# Fitting an Antibody to a Nitrobacteraceae Toxin

A surface that mixes charged and nonpolar groups poses a chemical problem: a binder must displace water from it without leaving buried polar atoms unpaired. The target here, a toxin from Nitrobacteraceae, presents such a surface across its helices, strands and loops. Every structure and outcome below is computed rather than measured.

Target sequence: MQSSRLLRPQAREDALEIWQYIAADNETAASALLHRFDRAVQTLATNPFAGRERAELGPGIRSFPVGNYILFYVPAANAVEVVRILHAARDITTEDLG

Starting antibody Fv: VH: QITLKESGPTLVKPTQTLTLTCTFSGFSLSTSYFILSWIRQPPGKALEWLASIDGKDKKYYNPSLKSRLTVTKDTSKNQVVLTMTNMDPVDTATYYCARPGVDGYDYWGQGTLVTVSS VL: DIQMTQSPSSLSTSVGDRVTITCRASQDIRSSLAWYQQKPGKAPKLLIYDASSLESGVASRFSGSGSGTDFTFTISSLQPEDVATYFCQQSYESPLTFGQGTKLEIK

Binder residues are marked VH or VL and numbered sequentially along each chain. Each mutant is made from, and compared with, the baseline, meaning the best design so far.

## VH Asp54 to Arg, VL Ser91 to Arg, VL Ser94 to Ile

Problem: What follows from combining VH Asp54 to Arg in CDR-H2 with VL Ser91 to Arg and VL Ser94 to Ile in CDR-L3?

Solution: Predicted affinity is far lower, and the baseline stands. VH Asp54 originally forms a salt bridge with target Arg90, while both serines only graze the toxin. The mutant cannot be placed reliably. Repulsion from Arg90 is plausible, but no single substitution can be blamed.

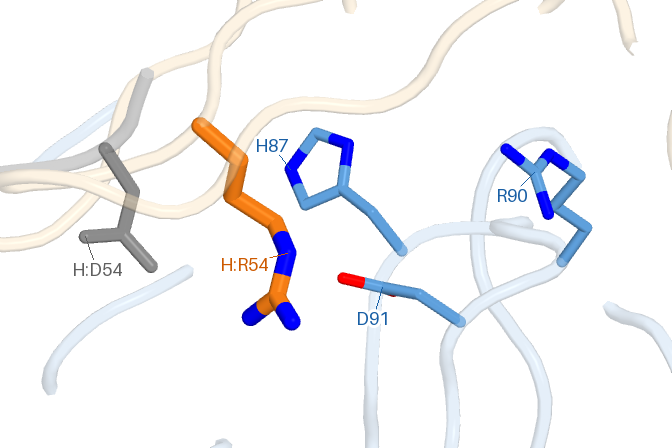
VH Asp54 to Arg beside target His87, Arg90 and Asp91, with the old side chain gray, the new one orange and target residues blue. Dashes in these pictures mark polar contacts in a single prediction; a bond that most other predictions lack is treated as absent in the text.

## VH Asp54 to Trp

Problem: How does VH Asp54 to Trp fare alone?

Solution: This mutant is expected to be a much weaker binder and is set aside. Tryptophan cannot replace the salt bridge to target Arg90, and no dependable complex emerges. Both replacements at this position are bulky, so crowding may contribute.

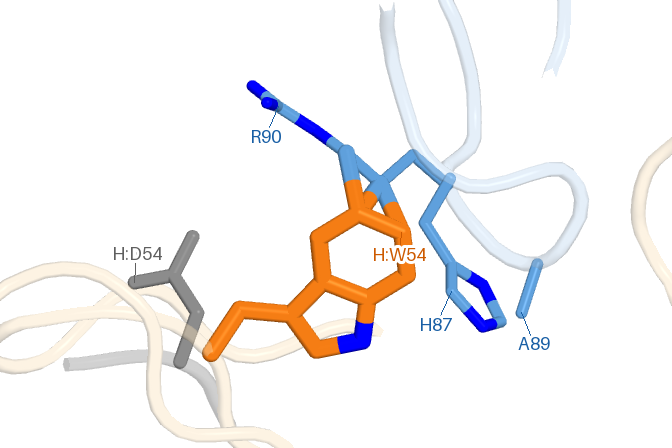
VH Asp54 to Trp near target His87, Ala89 and Arg90.

## VH Gly104 to Gln

Problem: What does VH Gly104 to Gln do in CDR-H3?

Solution: It is computed to be highly unfavorable, so glycine stays. The glycine backbone hydrogen-bonds to target Asn68, whereas the mutant's placement is uncertain. The loop may need glycine's small size or its unusual backbone angles.

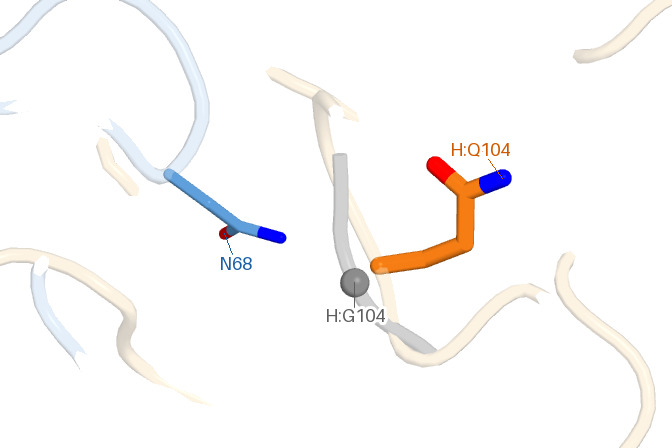
VH Gly104 to Gln beside target Asn68.

## VL Leu96 to Trp

Problem: How does VL Leu96 to Trp, in CDR-L3, compare with the baseline?

Solution: The modelled interface improves, and tryptophan is carried forward. Leucine rests against target Ala89, while tryptophan also reaches Asn68, His87 and Ala88. Its broad ring probably fills this region better, outweighing a lost contact between VH Tyr33 and target Tyr69.

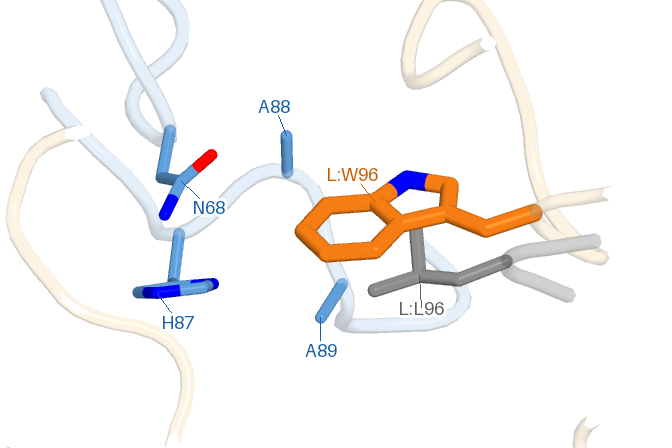
VL Leu96 to Trp with target Asn68, His87, Ala88 and Ala89.

## VH Tyr60 to Phe

Problem: VH Tyr60 to Phe removes a hydroxyl from CDR-H2. What is the effect?

Solution: Predicted affinity is about the same, and the baseline keeps tyrosine. A hydrogen bond to target Arg90 disappears, but the ring still lies against Arg90 and Asp91, suggesting that the hydroxyl adds little.

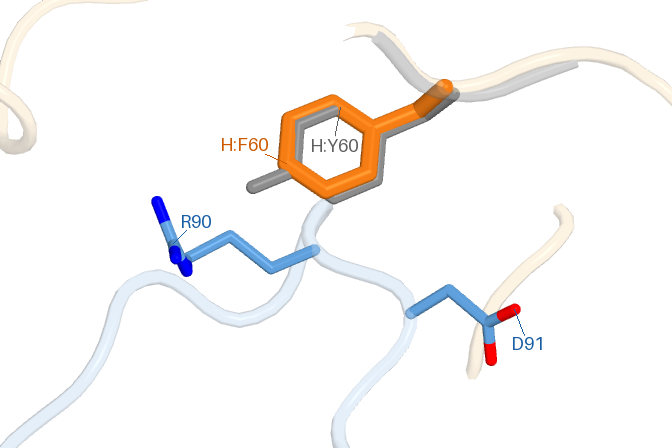
VH Tyr60 to Phe beside target Arg90 and Asp91.

## VH Val102 to Phe

Problem: What comes of VH Val102 to Phe in CDR-H3?

Solution: The modelled interface deteriorates sharply, so valine remains. Valine nestles against target Ile22 and Leu33 while its backbone hydrogen-bonds to Asn68. Phenylalanine keeps those nonpolar contacts and adds target Ala29, but loses part of the bonding to Asn68. The larger side chain may push the loop out of position.

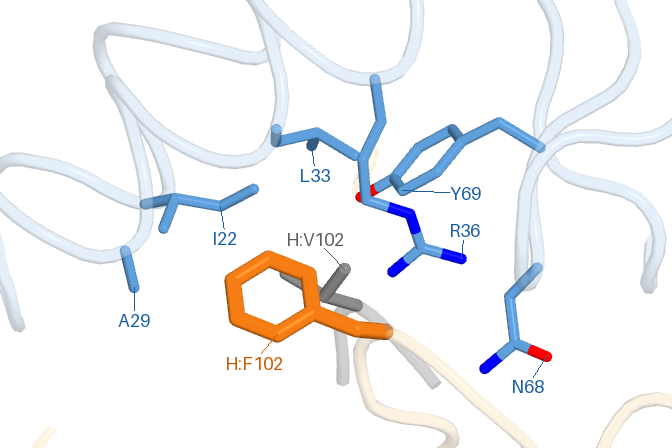
VH Val102 to Phe among target Ile22, Ala29, Leu33 and Asn68.

## VH Ile35 to Glu

Problem: How does the design respond to VH Ile35 to Glu in CDR-H1?

Solution: Predicted affinity is much lower, and the substitution is dropped. Isoleucine sits against target His87, but with glutamate no trustworthy arrangement is found. Burying a charge here probably costs too much lost hydration.

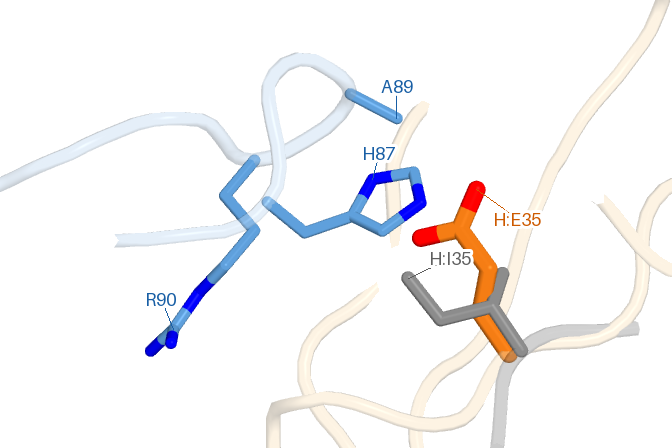
VH Ile35 to Glu near target His87, Ala89 and Arg90.

## VH Val102 to Trp

Problem: What is the result of VH Val102 to Trp?

Solution: A far weaker binder is expected, and the baseline holds. Valine's fit against target Ile22 and Leu33 gives way to a complex too uncertain to interpret. Together with the phenylalanine mutant, this suggests limited room.

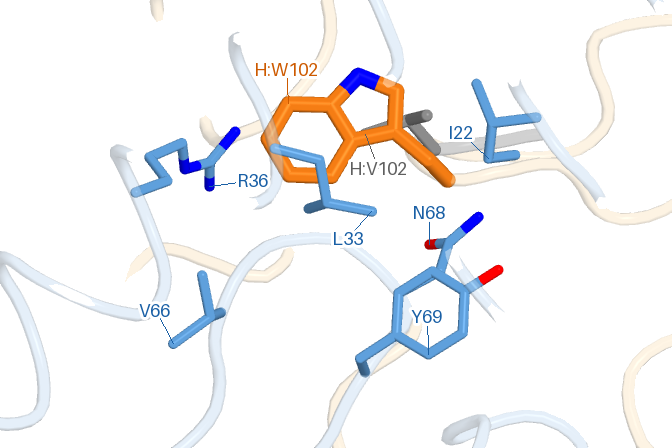
VH Val102 to Trp among target Ile22, Leu33, Arg36 and Asn68.

## VH Gly104 to Gln alongside VL Trp96

Problem: How does VH Gly104 to Gln fare now that the baseline carries VL Trp96?

Solution: It is again computed to be highly unfavorable and is discarded. Glycine's backbone bonds to target Asn68, while the mutant has no reliable placement. The apparent need for glycine holds with either residue at VL position 96.

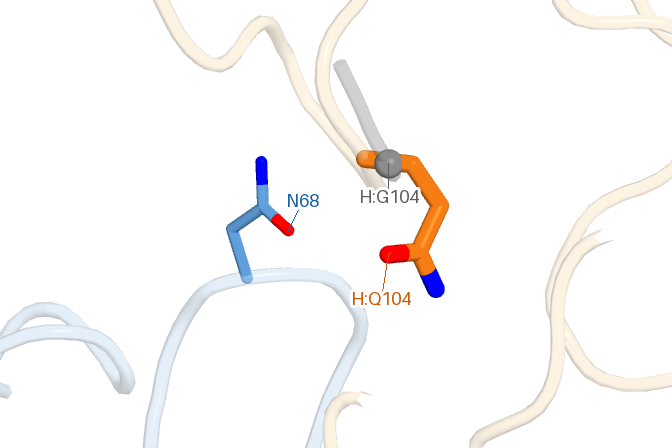
VH Gly104 to Gln next to target Asn68.

## VL Arg30 to Phe

Problem: What happens with VL Arg30 to Phe in CDR-L1?

Solution: Predicted affinity is higher, making this the new baseline. In the preceding baseline, arginine hydrogen-bonds to the backbone of target Ala50. Phenylalanine instead lies across target Gly51, Arg52, Phe64 and Pro65. A neutral ring plausibly suits this largely nonpolar patch, which already has a positive charge beside it.

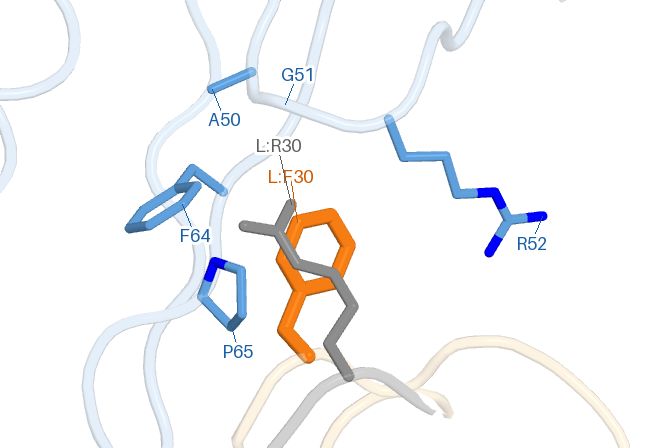
VL Arg30 to Phe with target Ala50, Gly51, Arg52, Phe64 and Pro65.

## VH Phe34 to Ala

Problem: What does VH Phe34 to Ala, in CDR-H1, do to the design?

Solution: The substitution is computed to be favorable and is kept. Phenylalanine only skims target Tyr21, whereas alanine settles against it, perhaps because a smaller residue allows a closer approach. Elsewhere, VL Asp50 gains a salt bridge to target Arg36 and VH Asp54 loses its bridge to target Arg90, so that pairing appears dispensable here.

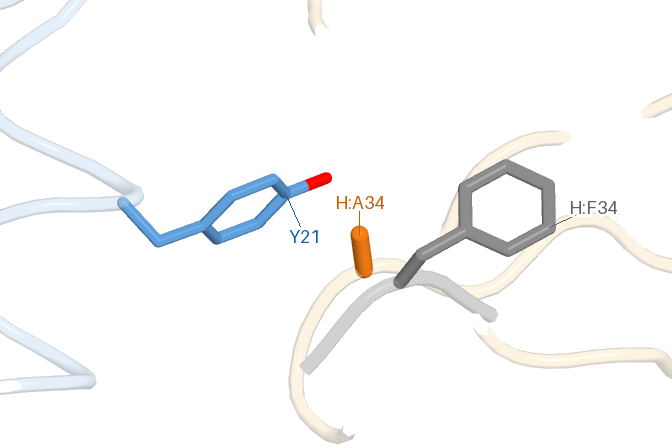
VH Phe34 to Ala beside target Tyr21.

## VH Pro100 to Ser, VL Asp50 to Gln, VL Ser94 to Leu

Problem: How do VH Pro100 to Ser (CDR-H3), VL Asp50 to Gln (CDR-L2) and VL Ser94 to Leu (CDR-L3) perform together?

Solution: The modelled interface deteriorates greatly, and none is retained. Proline's contact with target His87 fades with serine, and glutamine trades the salt bridge to target Arg36 for hydrogen bonds to Arg36 and the Gly67 backbone. Leucine gains contact with target Ala89, Arg90 and Asp91. Lost loop rigidity or charge pairing could be responsible, but the effects cannot be separated.

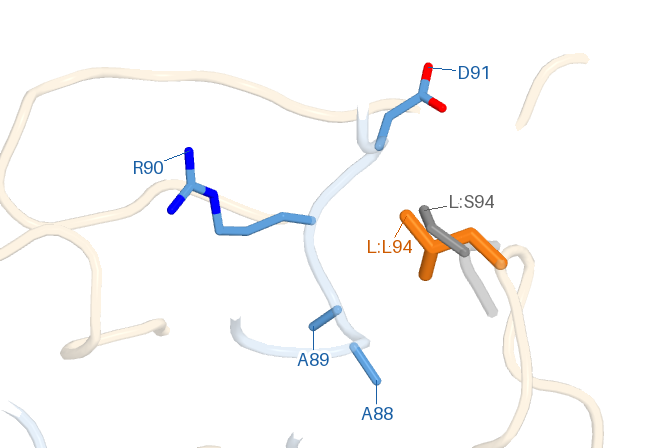
VL Ser94 to Leu near target Ala88, Ala89, Arg90 and Asp91.

## VH Arg99 to Ser

Problem: Where does VH Arg99 to Ser, in CDR-H3, leave the design?

Solution: Predicted affinity is lower, so arginine stays. It lies at the fringe of target Tyr21 and Asp25, and serine brushes only Tyr21. These faint contacts explain little, although longer-range attraction to Asp25 may matter.

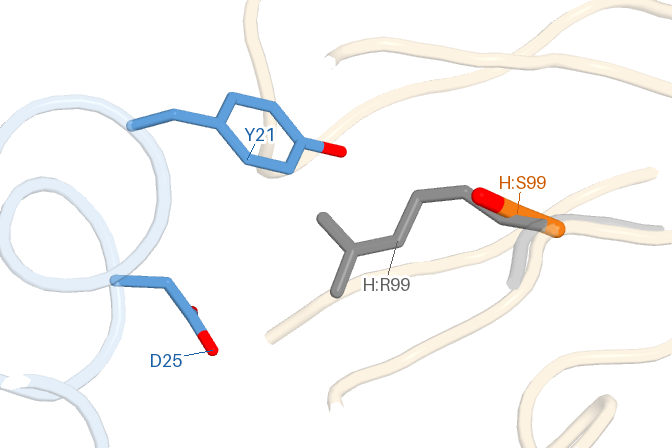
VH Arg99 to Ser with target Tyr21 and Asp25.

## VH Ile35 to Arg

Problem: What is the effect of VH Ile35 to Arg?

Solution: The mutant is expected to be a much weaker binder and is not kept. Arginine preserves the contact with target His87 and adds hydrogen bonds to it and to the Ala88 backbone, while VL Trp96 loses contact with target Asn68. Since glutamate also fares badly, this position seems to disfavor charge of either sign.

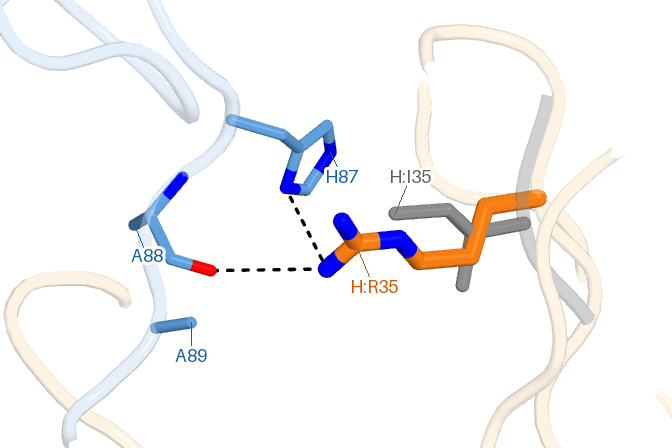
VH Ile35 to Arg beside target His87, Ala88 and Ala89.

## VH Thr31 to Ser

Problem: How does VH Thr31 to Ser, in CDR-H1, compare?

Solution: The substitution is computed to be roughly neutral, and the baseline is unchanged. Threonine leans on target Glu17, whereas serine hydrogen-bonds to it, apparently an even trade.

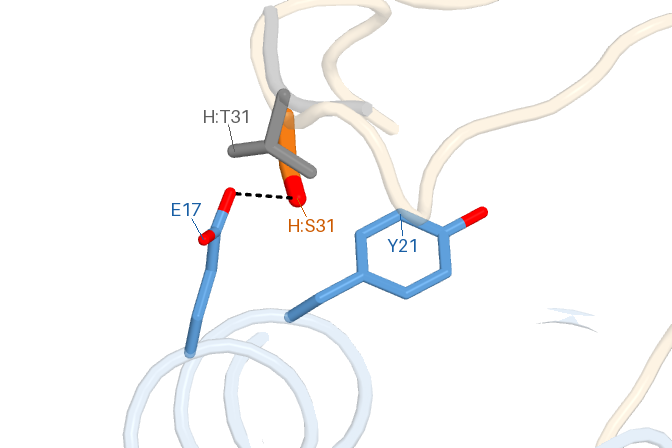
VH Thr31 to Ser near target Glu17 and Tyr21.

## VH Thr31 to Ser, VH Ser32 to Arg, VH Tyr60 to Phe

Problem: What results when VH Thr31 to Ser and VH Ser32 to Arg, both in CDR-H1, join VH Tyr60 to Phe?

Solution: The modelled interface improves, and all three enter the baseline. VH Arg32 forms a salt bridge with target Glu17, which the serine it replaces scarcely reaches, though it also approaches the like-charged target Arg84. VH Ser31 makes little contact, VH Phe60 keeps its ring contacts, and VH Asp54 regains its bridge to target Arg90. The other two substitutions are neutral when tried singly, which points toward VH position 32, but Ser32 to Arg is never tested alone.

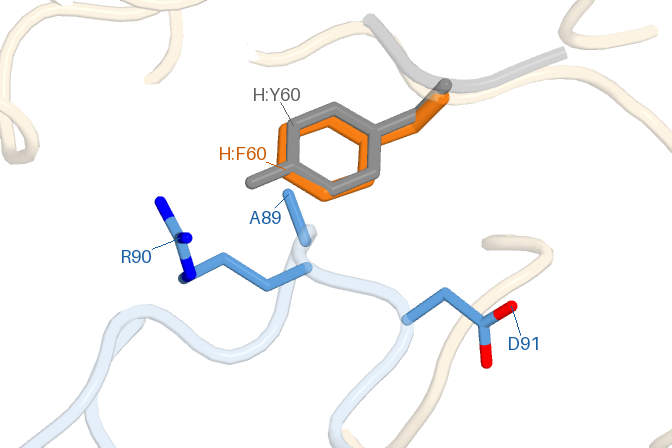
VH Tyr60 to Phe with target Ala89, Arg90 and Asp91.

## VH Arg32 to Gln

Problem: What follows from VH Arg32 to Gln?

Solution: Predicted affinity is essentially unchanged, and arginine stays. Glutamine replaces the salt bridge to target Glu17 with a hydrogen bond and removes the positive charge near target Arg84. A polar partner for Glu17 may be enough, charged or not.

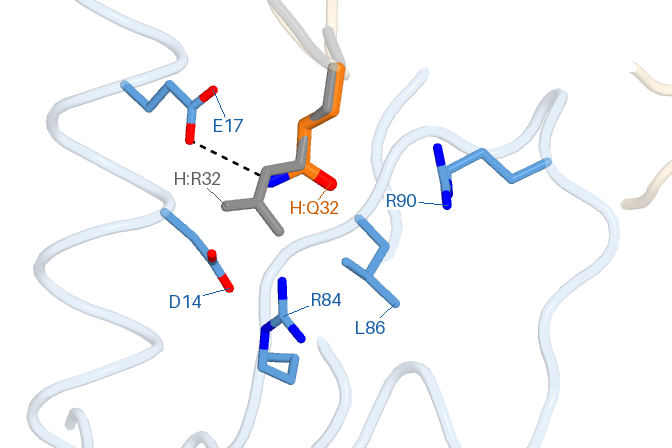
VH Arg32 to Gln among target Asp14, Glu17 and Arg84.

## What this target asks of a binder

The best design carries VH Ser31, Arg32, Ala34 and Phe60 with VL Phe30 and Trp96. Its complex is modelled with confidence, and its predicted affinity is far higher than that of the starting design.

Final sequence: VH: QITLKESGPTLVKPTQTLTLTCTFSGFSLSSRYAILSWIRQPPGKALEWLASIDGKDKKFYNPSLKSRLTVTKDTSKNQVVLTMTNMDPVDTATYYCARPGVDGYDYWGQGTLVTVSS VL: DIQMTQSPSSLSTSVGDRVTITCRASQDIFSSLAWYQQKPGKAPKLLIYDASSLESGVASRFSGSGSGTDFTFTISSLQPEDVATYFCQQSYESPWTFGQGTKLEIK

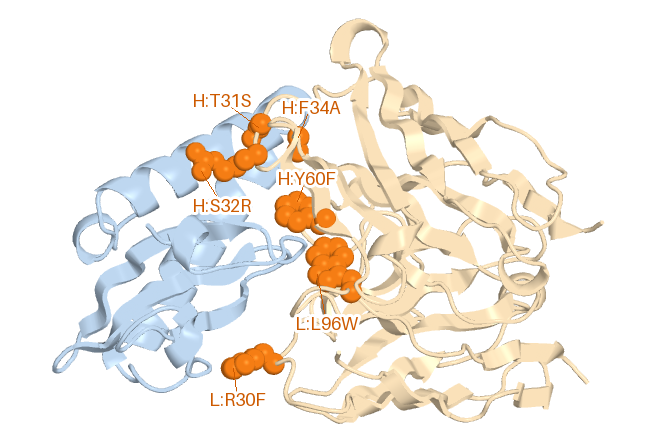
The whole final complex, with the target pale blue, the binder pale orange and side chains that differ from the start as orange spheres.

The predictions favor a compact CDR-H3 whose backbone, at VH Gly101, Val102 and Gly104, hydrogen-bonds to target Asn68. Modest nonpolar side chains suit the heavy chain's close contacts: VH Val102 against target Ile22 and Leu33, VH Ile35 against target His87, and VH Ala34 against target Tyr21. Aromatic rings are favored on the light chain, with VL Phe30 over target Phe64 and Pro65, and VL Trp96 over target Asn68 and His87 through Ala89.

Around these contacts, the favored design pairs VH Asp54 with target Arg90, VH Arg99 with target Asp25, and VH Asp103 and VL Asp50 with target Arg36. Either arginine or glutamine at VH position 32 serves target Glu17, and either tyrosine or phenylalanine fits VH position 60.

The predictions argue against large rings at VH position 102, glutamine in place of VH Gly104, charge at VH position 35, bulky replacements for VH Asp54, and shortening VH Arg99 to serine.